The target is an SH3b domain-containing protein from Actinomycetes, and the binder is a nanobody.

Target sequence: MGAALLATALLGGTAGVAAAAPEVGTQAARGYVTQGNLRKDPNLSAAIIVTIYNQWVDINCWIDAGPNGFGSNRWFKATYYGQTGYLSSGVVSSQPSVGHC

Starting nanobody sequence: QVQLVESGGGLVQTGDSLRLSCAASGRTFGVTLMGWFRQAPGKERELVAAIILESGSTYYADFAKGRFTISRDNAKNMLYLRMSSLKPEDTAVYYCAAVRVRRIGGGGYYKMYWGQGTQVTVSS

Predicted complex (target, then binder):
């Protein structure tokens, strides 16, 4: 279920088919993570809350901070089973269009 | 498997310069980023400087700008951190790090590799 904010996410270089874009006021957009560390802060030295495998996660917003390991500074603030943290944008294969944090 | 070995740390005085070195070996293809991090007692590990291997772009923490220079010798598989105008607050264990990426479909995942660290102590 969840909101599918994906119409514009295809322009962000994600692979695959976007789901229908959600309406204004939808709680969260979803991104797909094959394997990615959900970290306490948007940096590569931050403590890992959990490693996510083969799951859709709620993507709350984006922020540019330190290097994300994939040649970019972009991180997603994301929520996974009630835990909120940060994912390198490079681990998210179906990137939704979300606002700045 | 990426092996990283730091050297060049030591005890210096405020205002001194020091160059840290990091020798990388093992399976280095797929490494996209190398960098220096530091951890002082009771503090979290923090980025000092990083270099993106494909582009050569560098990143510096605010405290490092103007004082520290990251560089890489591609032929020798060496990463360097030249530190100048050292201060007591620069006292920390300095770690070399490498990020190796594997791509799966439209996304990817990564592994971080860390050296053992080298102590830098700056006396007042």
């Amino acid at each position: 279920m969840g909101a599918a904010l994906l119409a514009t996410a295809l322009l962000g270089g994600t692979a695959g088919v976007a789901a229908a874009a959600p309406e204004v006021g939808t709680q969260a957009a979803r991104g797909y993570v094959t394997q990615g560390n959900l970290r306490k802060d948007p940096n590569l030295s931050a403590a890992i809350i959990v490693t996510i495998y083969n799951q859709w996660v709620d993507i709350n917003c984006w922020i540019d901070a330190g290097p994300n390991g994939f040649g970019s500074n972009r991180w997603f603030k994301a929520t996974y089973y009630g835990q909120t943290g940060y994912l390198s944008s490079g681990v998210v294969s179906s990137q939704p269009s979300v606002g700045h944090c | 498997q990426v092996q990283l070995v730091e050297s060049g740390g030591g005890l210096v005085q405020t205002g001194d310069s020091l160059r840290l070195s990091c020798a990388a070996s093992g399976r280095t293809f797929g490494v996209t980023l190398m960098g220096w991090f530091r951890q002082a007692p009771g503090k979290e590990r923090e980025l000092v400087a990083a270099i993106i291997l494909e582009s050569g772009s560098t990143y510096y923490a605010d405290f490092a700008k103007g004082r520290f220079t990251i560089s890489r010798d591609n032929a020798k598989n060496m990463l360097y951190l030249r530190m100048s105008s050292l201060k007591p607050e620069d006292t920390a264990v300095y770690y070399c790090a490498a990020v190796r990426v594997r791509r799966i479909g439209g996304g990817g995942y990564y592994k971080m590799y860390w050296g053992q660290g080298t102590q830098v102590t700056v006396s007042s």

No measured affinities support what follows; the structures and the binding outcomes alike are computed predictions. Residues are numbered sequentially along each chain as shown, not by an antibody scheme.

The first mutant carries Ala50Ile, in CDR2. In the starting design, Ala50 only grazes the target's Pro67. Against the target, Ala50Ile is predicted to make for a far worse binder. The model finds no placement for the mutant that can be trusted, so there are no new contacts to read. Isoleucine is much bulkier than alanine, and a likely reason is that this spot beside Pro67 has no room for it. The starting design remains the working design.

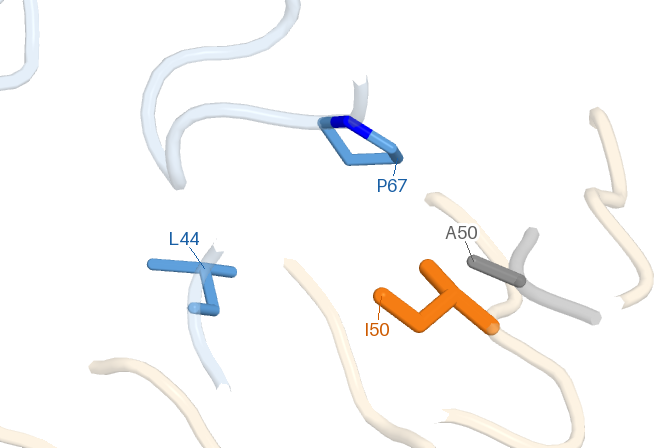
Ala50Ile in close-up, with the old side chain in gray, the new one in orange and the target's Leu44 and Pro67 in blue. Here and below, any dashes link polar atoms that lie close in one sampled model; some don't hold up in repeat predictions, and the text doesn't count them.

The next mutant pairs Phe29Ser in CDR1 with Lys111Glu in CDR3. Neither Phe29 nor Lys111 has a lasting contact with the target. Introducing the two mutations into the binder is predicted to raise its affinity for the target. Ser29 and Glu111 make no lasting contact either, so the interface does not explain the gain. One mutation swaps a greasy ring for a small polar group and the other reverses a charge, but they arrive together and neither can be credited alone. Both are carried forward in the new working design.

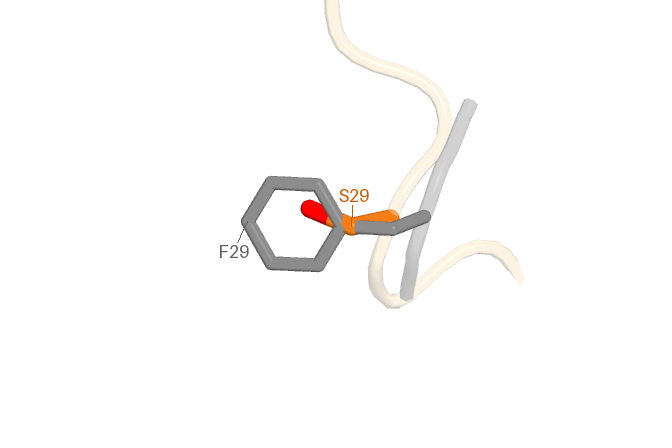
Phe29Ser in close-up, with no target residue near enough to be drawn.

Thr32Val in CDR1 now comes together with Tyr59Arg in CDR2. In the working design, Thr32 hydrogen-bonds through its side chain to the backbone of the target's Gly69, while Tyr59 lies against the target's Gly66 and Pro67. Computed for Thr32Val with Tyr59Arg: far weaker binding to the target. No dependable pose emerges. Valine cannot make threonine's side-chain hydrogen bond, and arginine puts a charge where an aromatic ring met proline; either loss could contribute, and the pair does not separate them. The working design stands.

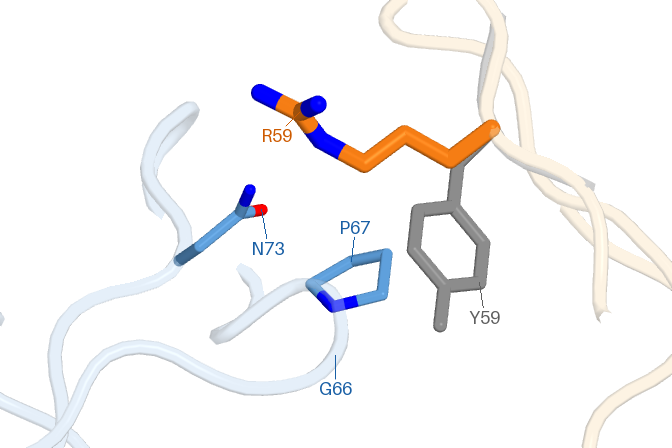
Tyr59Arg laid onto the earlier design's pose, with the target's Gly66, Pro67 and Asn73.

A single CDR3 mutation follows, Tyr109Leu. Tyr109 rests on the target's Gln35. The Tyr109Leu mutant is predicted to lose a great deal of affinity. Its placement is too uncertain to give contacts. Leucine is still hydrophobic but lacks the aromatic ring, which may matter in this setting, though the contacts cannot confirm it. The mutation is not kept.

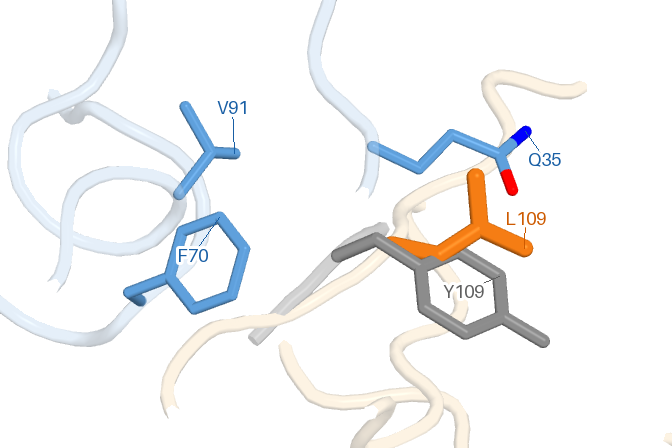
Tyr109Leu in close-up, with the target's Gln35, Phe70 and Val91.

Three mutations come next: Tyr59Arg in CDR2, and Gly106Ser and Tyr109Trp in CDR3. Tyr59 touches the target's Gly66 and Pro67, Gly106 just brushes the target's Ser93, and Tyr109 covers the target's Gln35. Against the target, this triple mutant is predicted to make for a far worse binder. Again the model commits to no pose. Replacing Tyr59's ring with a charged chain beside Pro67 is one plausible cost, but the separate effects of Ser106 and Trp109 stay hidden. The working design is unchanged.

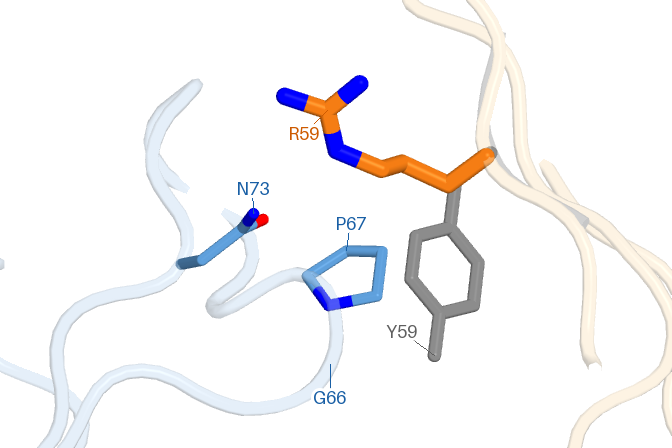
Tyr59Arg, from the triple mutant, laid onto the earlier design's pose beside the target's Gly66, Pro67 and Asn73.

Gly106Val and Tyr109Ile, both in CDR3, are then combined. Gly106 grazes the target's Ser93, and Tyr109 sits on the target's Gln35. Introducing this pair into the binder is predicted to lower its affinity for the target sharply. Yet Val106 makes fuller contact with Ser93, and Ile109 still lies against Gln35. The listed contacts therefore do not account for the drop, a reminder that keeping a contact need not keep the predicted affinity. Neither mutation is carried forward.

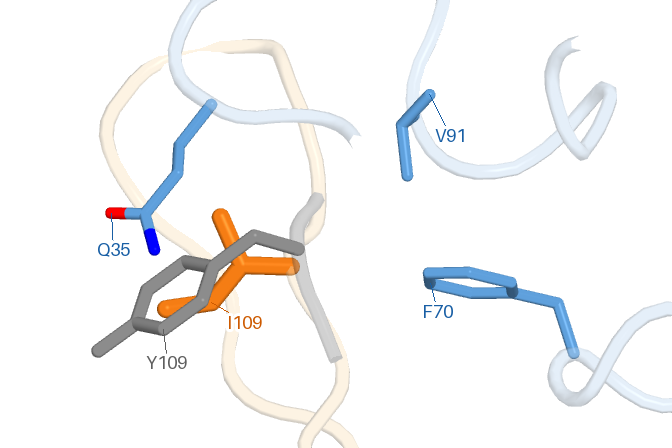
Tyr109Ile in close-up, with the target's Gln35, Phe70 and Val91.

Gly108Arg is tried alone in CDR3. Gly108 shares a backbone-to-backbone hydrogen bond with the target's Gly90. Computed for Gly108Arg: far weaker binding to the target. The mutant has no credible pose. Arginine is long and charged where glycine has no side chain at all, and the surrounding loop, as it stands here, may not accommodate it. Gly108 stays in the working design.

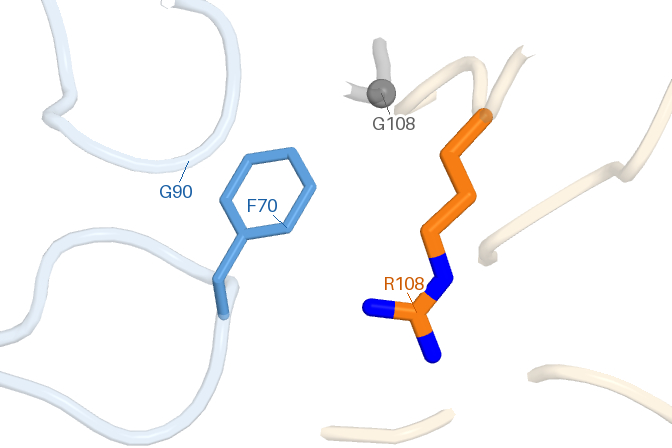
Gly108Arg laid onto the earlier design's pose, with the target's Phe70 and Gly90.

Thr32Leu in CDR1 is joined by Tyr109Ile in CDR3. Thr32 supplies the side-chain hydrogen bond to the backbone of the target's Gly69, and Tyr109 rests on the target's Gln35. The double mutant is predicted to lose much of its affinity. No reliable interface is produced. Leucine, like valine, cannot replace threonine's hydrogen bond, which may be part of the cost, but Ile109 changes at the same time. The working design stays as it was.

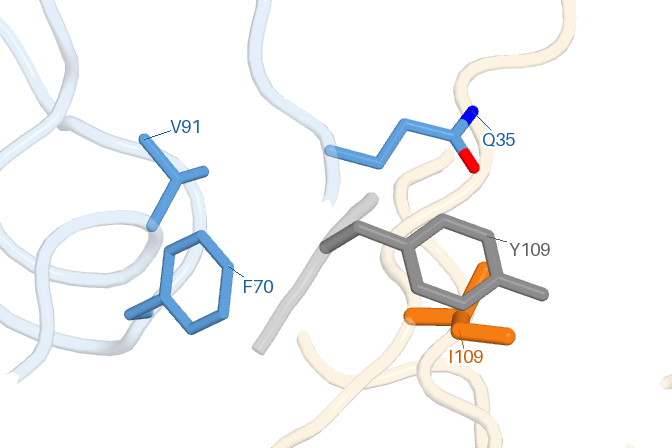
Tyr109Ile, from the double mutant, laid onto the earlier design's pose beside the target's Gln35, Phe70 and Val91.

Ile52Asp in CDR2 is paired with Tyr110Ala in CDR3. Ile52 lies against the target's Gly71. Tyr110 hydrogen-bonds to the target's Arg39 and covers its Leu44, Phe70 and Val91. Against the target, the pair is predicted to make for an essentially unchanged binder. Asp52 scarcely reaches Gly71, and Ala110 keeps only Phe70, while the binder's Leu33 gains contact with the target's Gly69. That gain may offset some of the loss, but the contacts do not fully explain the even result. The working design is retained, with Ile52 and Tyr110 in place.

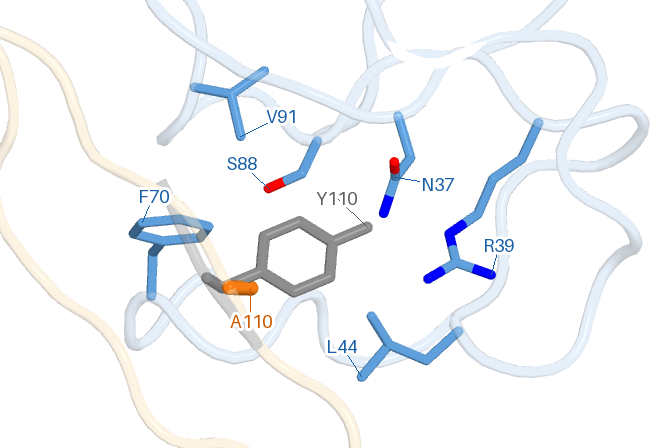
Tyr110Ala in close-up, with the target's Asn37, Arg39, Leu44, Phe70, Ser88 and Val91.

Tyr110Glu now stands alone in CDR3, replacing the same tyrosine with its Arg39 hydrogen bond and its contacts to the target's Leu44, Phe70 and Val91. Introducing Tyr110Glu into the binder is predicted to raise its affinity for the target. Glu110 hydrogen-bonds to the target's Ser88 and to the backbone of Gly69, and lies against Gly69 and Phe70. Nearby, Val101 also reaches Gly69, Tyr109 touches Gly36, and the backbone of Gly105 hydrogen-bonds to Thr34. An acidic, polar side chain probably suits this mix of hydrogen-bonding partners better than a largely aromatic one. Glu110 enters the new working design.

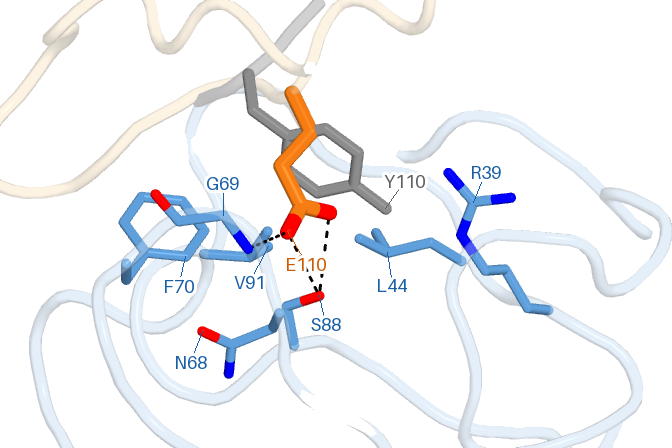
Tyr110Glu in close-up, with the target's Arg39, Leu44, Asn68, Gly69, Phe70, Ser88 and Val91.

Three CDR3 mutations are grouped: Ile104Leu, Gly107Arg and Gly108Glu. Ile104 sits against the target's Thr34, Gly107 skims Gly90, Val91 and Ser93, and Gly108 holds its backbone hydrogen bond with Gly90. Computed for this trio: far weaker binding to the target. Leu104 loses its contact, Arg107 moves onto Thr34, and Glu108 lies on Phe70 without the Gly90 bond. Elsewhere, Leu33 leaves Pro67 and Ile52 leaves Gly71. Two large charged side chains in place of glycines may crowd the loop, but the blame cannot be divided. None of the three is kept.

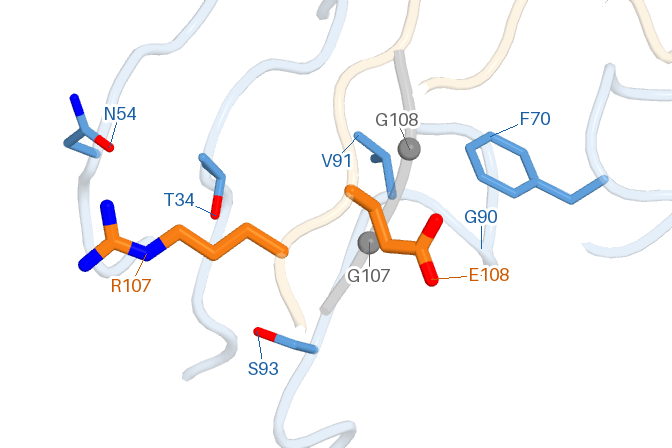
Gly107Arg and Gly108Glu in close-up, with the target's Thr34, Asn54, Phe70, Gly90, Val91 and Ser93.

Leu33Ile in CDR1, Tyr59Met in CDR2 and Gly106Ala in CDR3 are made together. Leu33 nestles against the target's Leu44 and Pro67, Tyr59 covers Pro67, and Gly106 grazes Ser93. The triple mutant is predicted to lose affinity. The whole binder shifts: Ile33 retains only Leu44, Met59 leaves Pro67 for a glancing touch on Ser45, and Ala106 still just grazes Ser93. Thr32's hydrogen bond to Gly69 and the binder's Arg45 backbone bond to the target's Ser45 also disappear. Losing tyrosine's aromatic face on proline may contribute. The working design is kept.

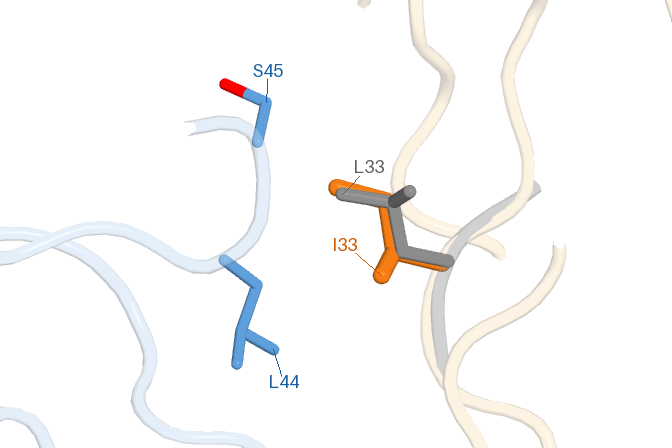
Leu33Ile, with the old binder laid onto the new pose, beside the target's Leu44 and Ser45.

Gly108Arg and Tyr109Leu are combined in CDR3. Gly108 has its backbone bond to the target's Gly90, and Tyr109 now spans Gln35, Gly36 and Asn37. Against the target, this pair is predicted to make for a far worse binder. Arg108 lies on Phe70 and the Gly90 bond is gone; Leu109 keeps only Gln35. Val101, Ile104 and Gly105 lose contacts too. A likely cost is that the charged arginine rests on an aromatic ring without a listed polar partner. Gly108 and Tyr109 remain.

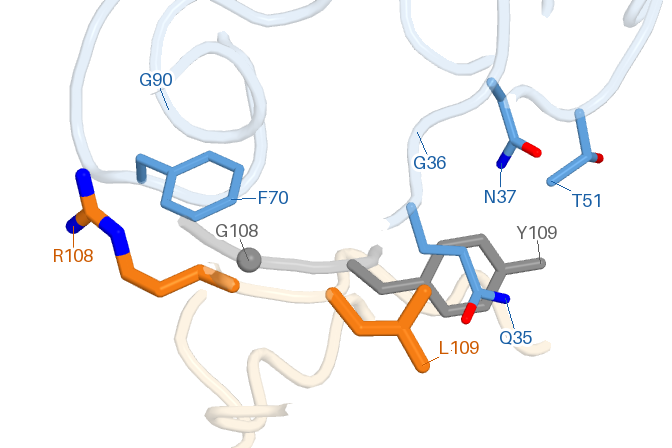
Gly108Arg and Tyr109Leu in close-up, with the target's Gln35, Gly36, Asn37, Thr51, Phe70 and Gly90.

Met112Asp, at the end of CDR3, is tested alone. Met112 lies against the target's Leu44. Introducing Met112Asp into the binder is predicted to lower its affinity for the target. Asp112 forms a salt bridge with Arg39, Glu110 forms one too, and Val99 moves onto Leu44. In this setting, two acids sharing one arginine may not repay the loss of methionine's hydrophobic contact. Met112 is retained.

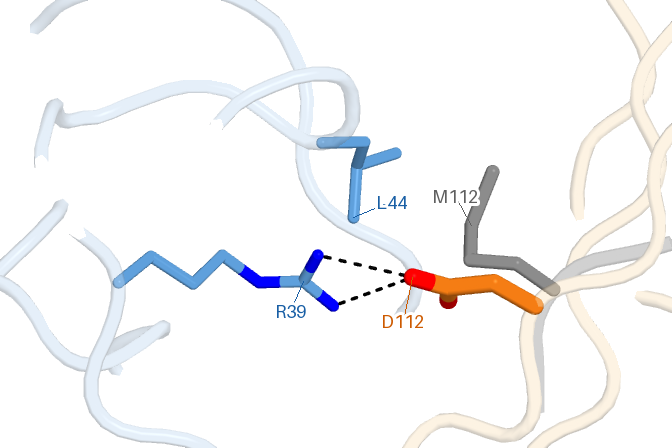
Met112Asp in close-up, with the target's Arg39 and Leu44.

Leu33His in CDR1 is joined with Gly108Asn in CDR3. Leu33 lies on the target's Leu44 and Pro67, and Gly108 bonds through its backbone to Gly90. Computed for Leu33His with Gly108Asn: far weaker binding to the target. The model offers no trustworthy pose. Histidine is more polar than leucine and probably suits that hydrophobic patch less well, though Asn108 may also contribute. Neither is adopted.

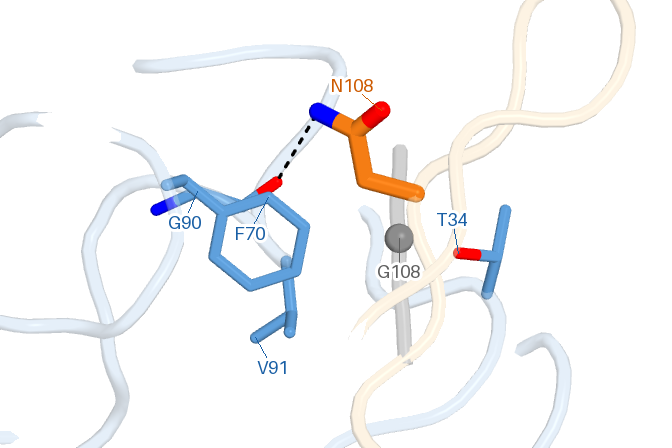
Gly108Asn in close-up, with the target's Thr34, Phe70, Gly90 and Val91.

Val101Leu and Glu110Gly, both in CDR3, come as a pair. Val101 touches the target's Gly69 and Phe70; Glu110 hydrogen-bonds to Ser88 and the Gly69 backbone while lying on Gly69 and Phe70. The double mutant is predicted to lose affinity heavily. Its interface cannot be resolved. Glycine has no side chain to replace glutamate's hydrogen bonds, a probable cost, while the share due to Leu101 is unknown. The working design holds.

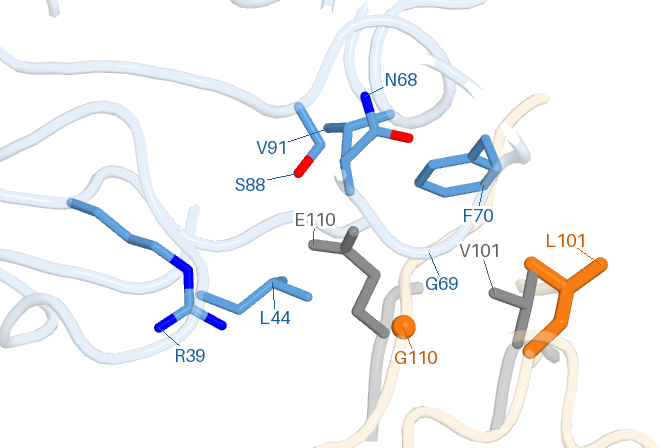
Val101Leu and Glu110Gly laid onto the earlier design's pose, with the target's Arg39, Leu44, Asn68, Gly69, Phe70, Ser88 and Val91.

Gly108Arg, Tyr109Leu and Met112Asp are now made together. They replace the Gly108 backbone bond to the target's Gly90, Tyr109's cover over Gln35, Gly36 and Asn37, and Met112's contact with Leu44. Against the target, the triple mutant is predicted to make for a better binder. Arg108 shares a backbone-to-backbone hydrogen bond with Gln35, and its side chain hydrogen-bonds to the backbones of Gly90 and Val92. Leu109 lies on Thr34 and Gln35, Asp112 pairs with Arg39, and Phe37 and Val99 reach Leu44. The new polar contacts probably help, but only the set as a whole earns credit. All three mutations enter the working design.

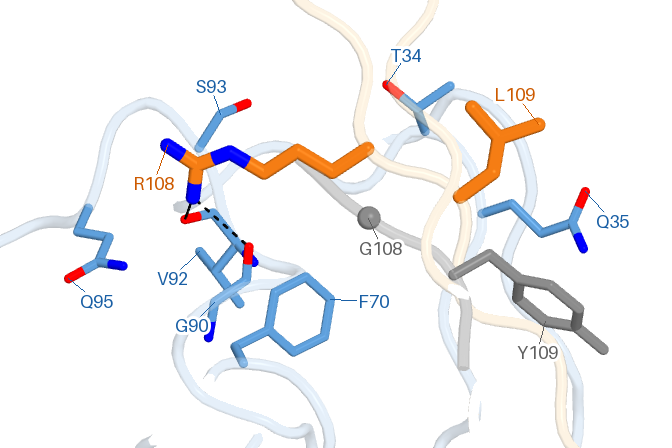
Gly108Arg and Tyr109Leu in close-up, with the target's Thr34, Gln35, Phe70, Gly90, Val92, Ser93 and Gln95.

Arg108Gly, Glu110Gly and Asp112Met alter the same stretch of CDR3. Arg108 holds Gln35, Gly90 and Val92 as just described. Glu110 bonds with Gln35 through its backbone, and its side chain reaches the Asn37 backbone, Ser88 and Arg39, the last by a salt bridge; Asp112 also pairs with Arg39. Introducing these three mutations into the binder is predicted to lower its affinity for the target greatly. No firm pose remains. Removing three charged side chains and their polar contacts is a likely reason, though not one that can be split among them. The working design stays.

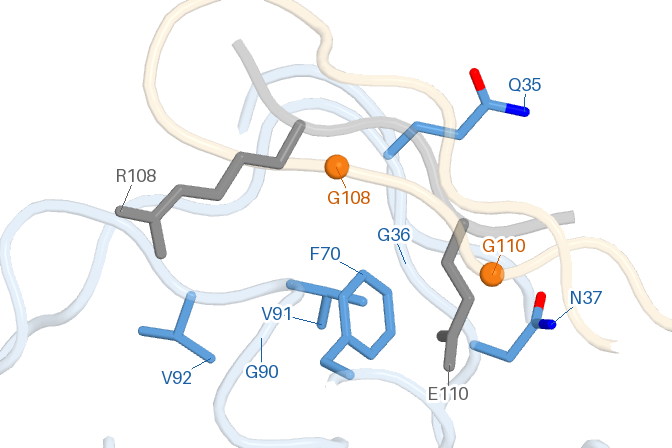
Arg108Gly and Glu110Gly in close-up, with the target's Gln35, Gly36, Asn37, Phe70, Gly90, Val91 and Val92.

Val101Thr, Glu111Asn and Asp112Phe, all in CDR3, form the last mutant. Val101 lies on the target's Phe70, Glu111 has a marginal touch on Gln35, and Asp112 has its salt bridge with Arg39. Computed for this trio: far weaker binding to the target. The pose is again unreliable. Phenylalanine cannot pair with Arg39's charge, which may explain part of the loss; the other two mutations cannot be judged separately. None is carried forward.

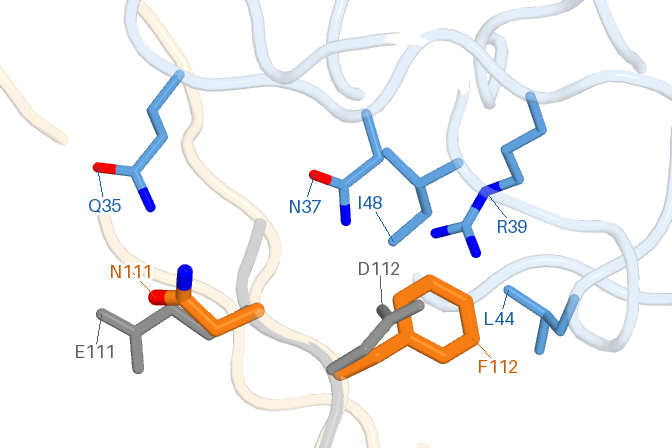
Glu111Asn and Asp112Phe laid onto the earlier design's pose, with the target's Gln35, Asn37, Arg39, Leu44 and Ile48.

The best design overall is therefore the one carrying Phe29Ser, Gly108Arg, Tyr109Leu, Tyr110Glu, Lys111Glu and Met112Asp. It is predicted to bind far better than the starting nanobody, and its modelled interface is confident.

Final nanobody sequence: QVQLVESGGGLVQTGDSLRLSCAASGRTSGVTLMGWFRQAPGKERELVAAIILESGSTYYADFAKGRFTISRDNAKNMLYLRMSSLKPEDTAVYYCAAVRVRRIGGGRLEEDYWGQGTQVTVSS

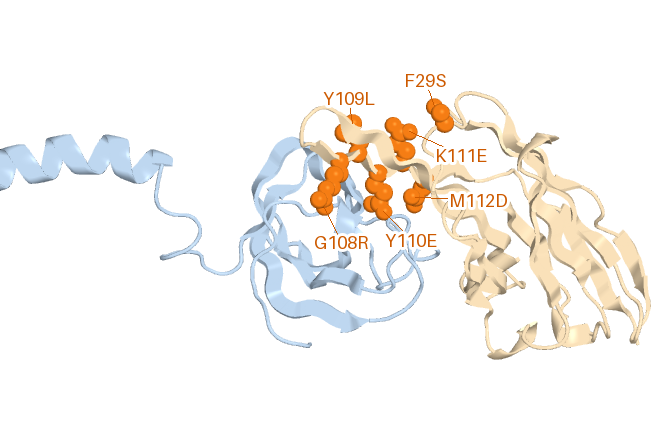
The whole final complex, with the target in pale blue, the binder in pale orange and the side chains that differ from the start as orange spheres.

What this target wants, as far as the predictions show, is a hydrophobic base with a charged, hydrogen-bonding CDR3. The base is formed by the binder's Leu33, Phe37, Leu47, Tyr59, Val99, Val101 and Trp114, spread over a target surface that includes Leu44, Ser45, Pro67, Gly69 and Phe70. The predictions favor keeping leucine at 33 and tyrosine at 59: every mutant that changes either one fares worse, although always alongside other mutations. They also favor threonine at 32, whose side chain bonds to the Gly69 backbone, and a small residue at 50.

In CDR3, glutamate at 110 has the clearest support, since it improves the prediction on its own and comes to engage Arg39, Ser88 and the Asn37 backbone. Aspartate at 112 adds a second acid facing Arg39, and arginine at 108 reaches the Gly90 and Val92 backbones. These two, with leucine at 109, are favored as a set: Asp112 alone, Arg108 alone, Leu109 alone, and Arg108 with Leu109 all fare worse. Whether Arg108 and Asp112 would suffice without Leu109 is untested.

The predictions advise against bulk at 50, charge at 59 and the loss of the acids at 110 and 112 once the set is in place. Changes to Gly106 or Val101 appear only in losing combinations, so caution there is sensible but unproven. Above all, a new contact is not a gain by itself: the same side chain can hurt or help depending on its neighbors.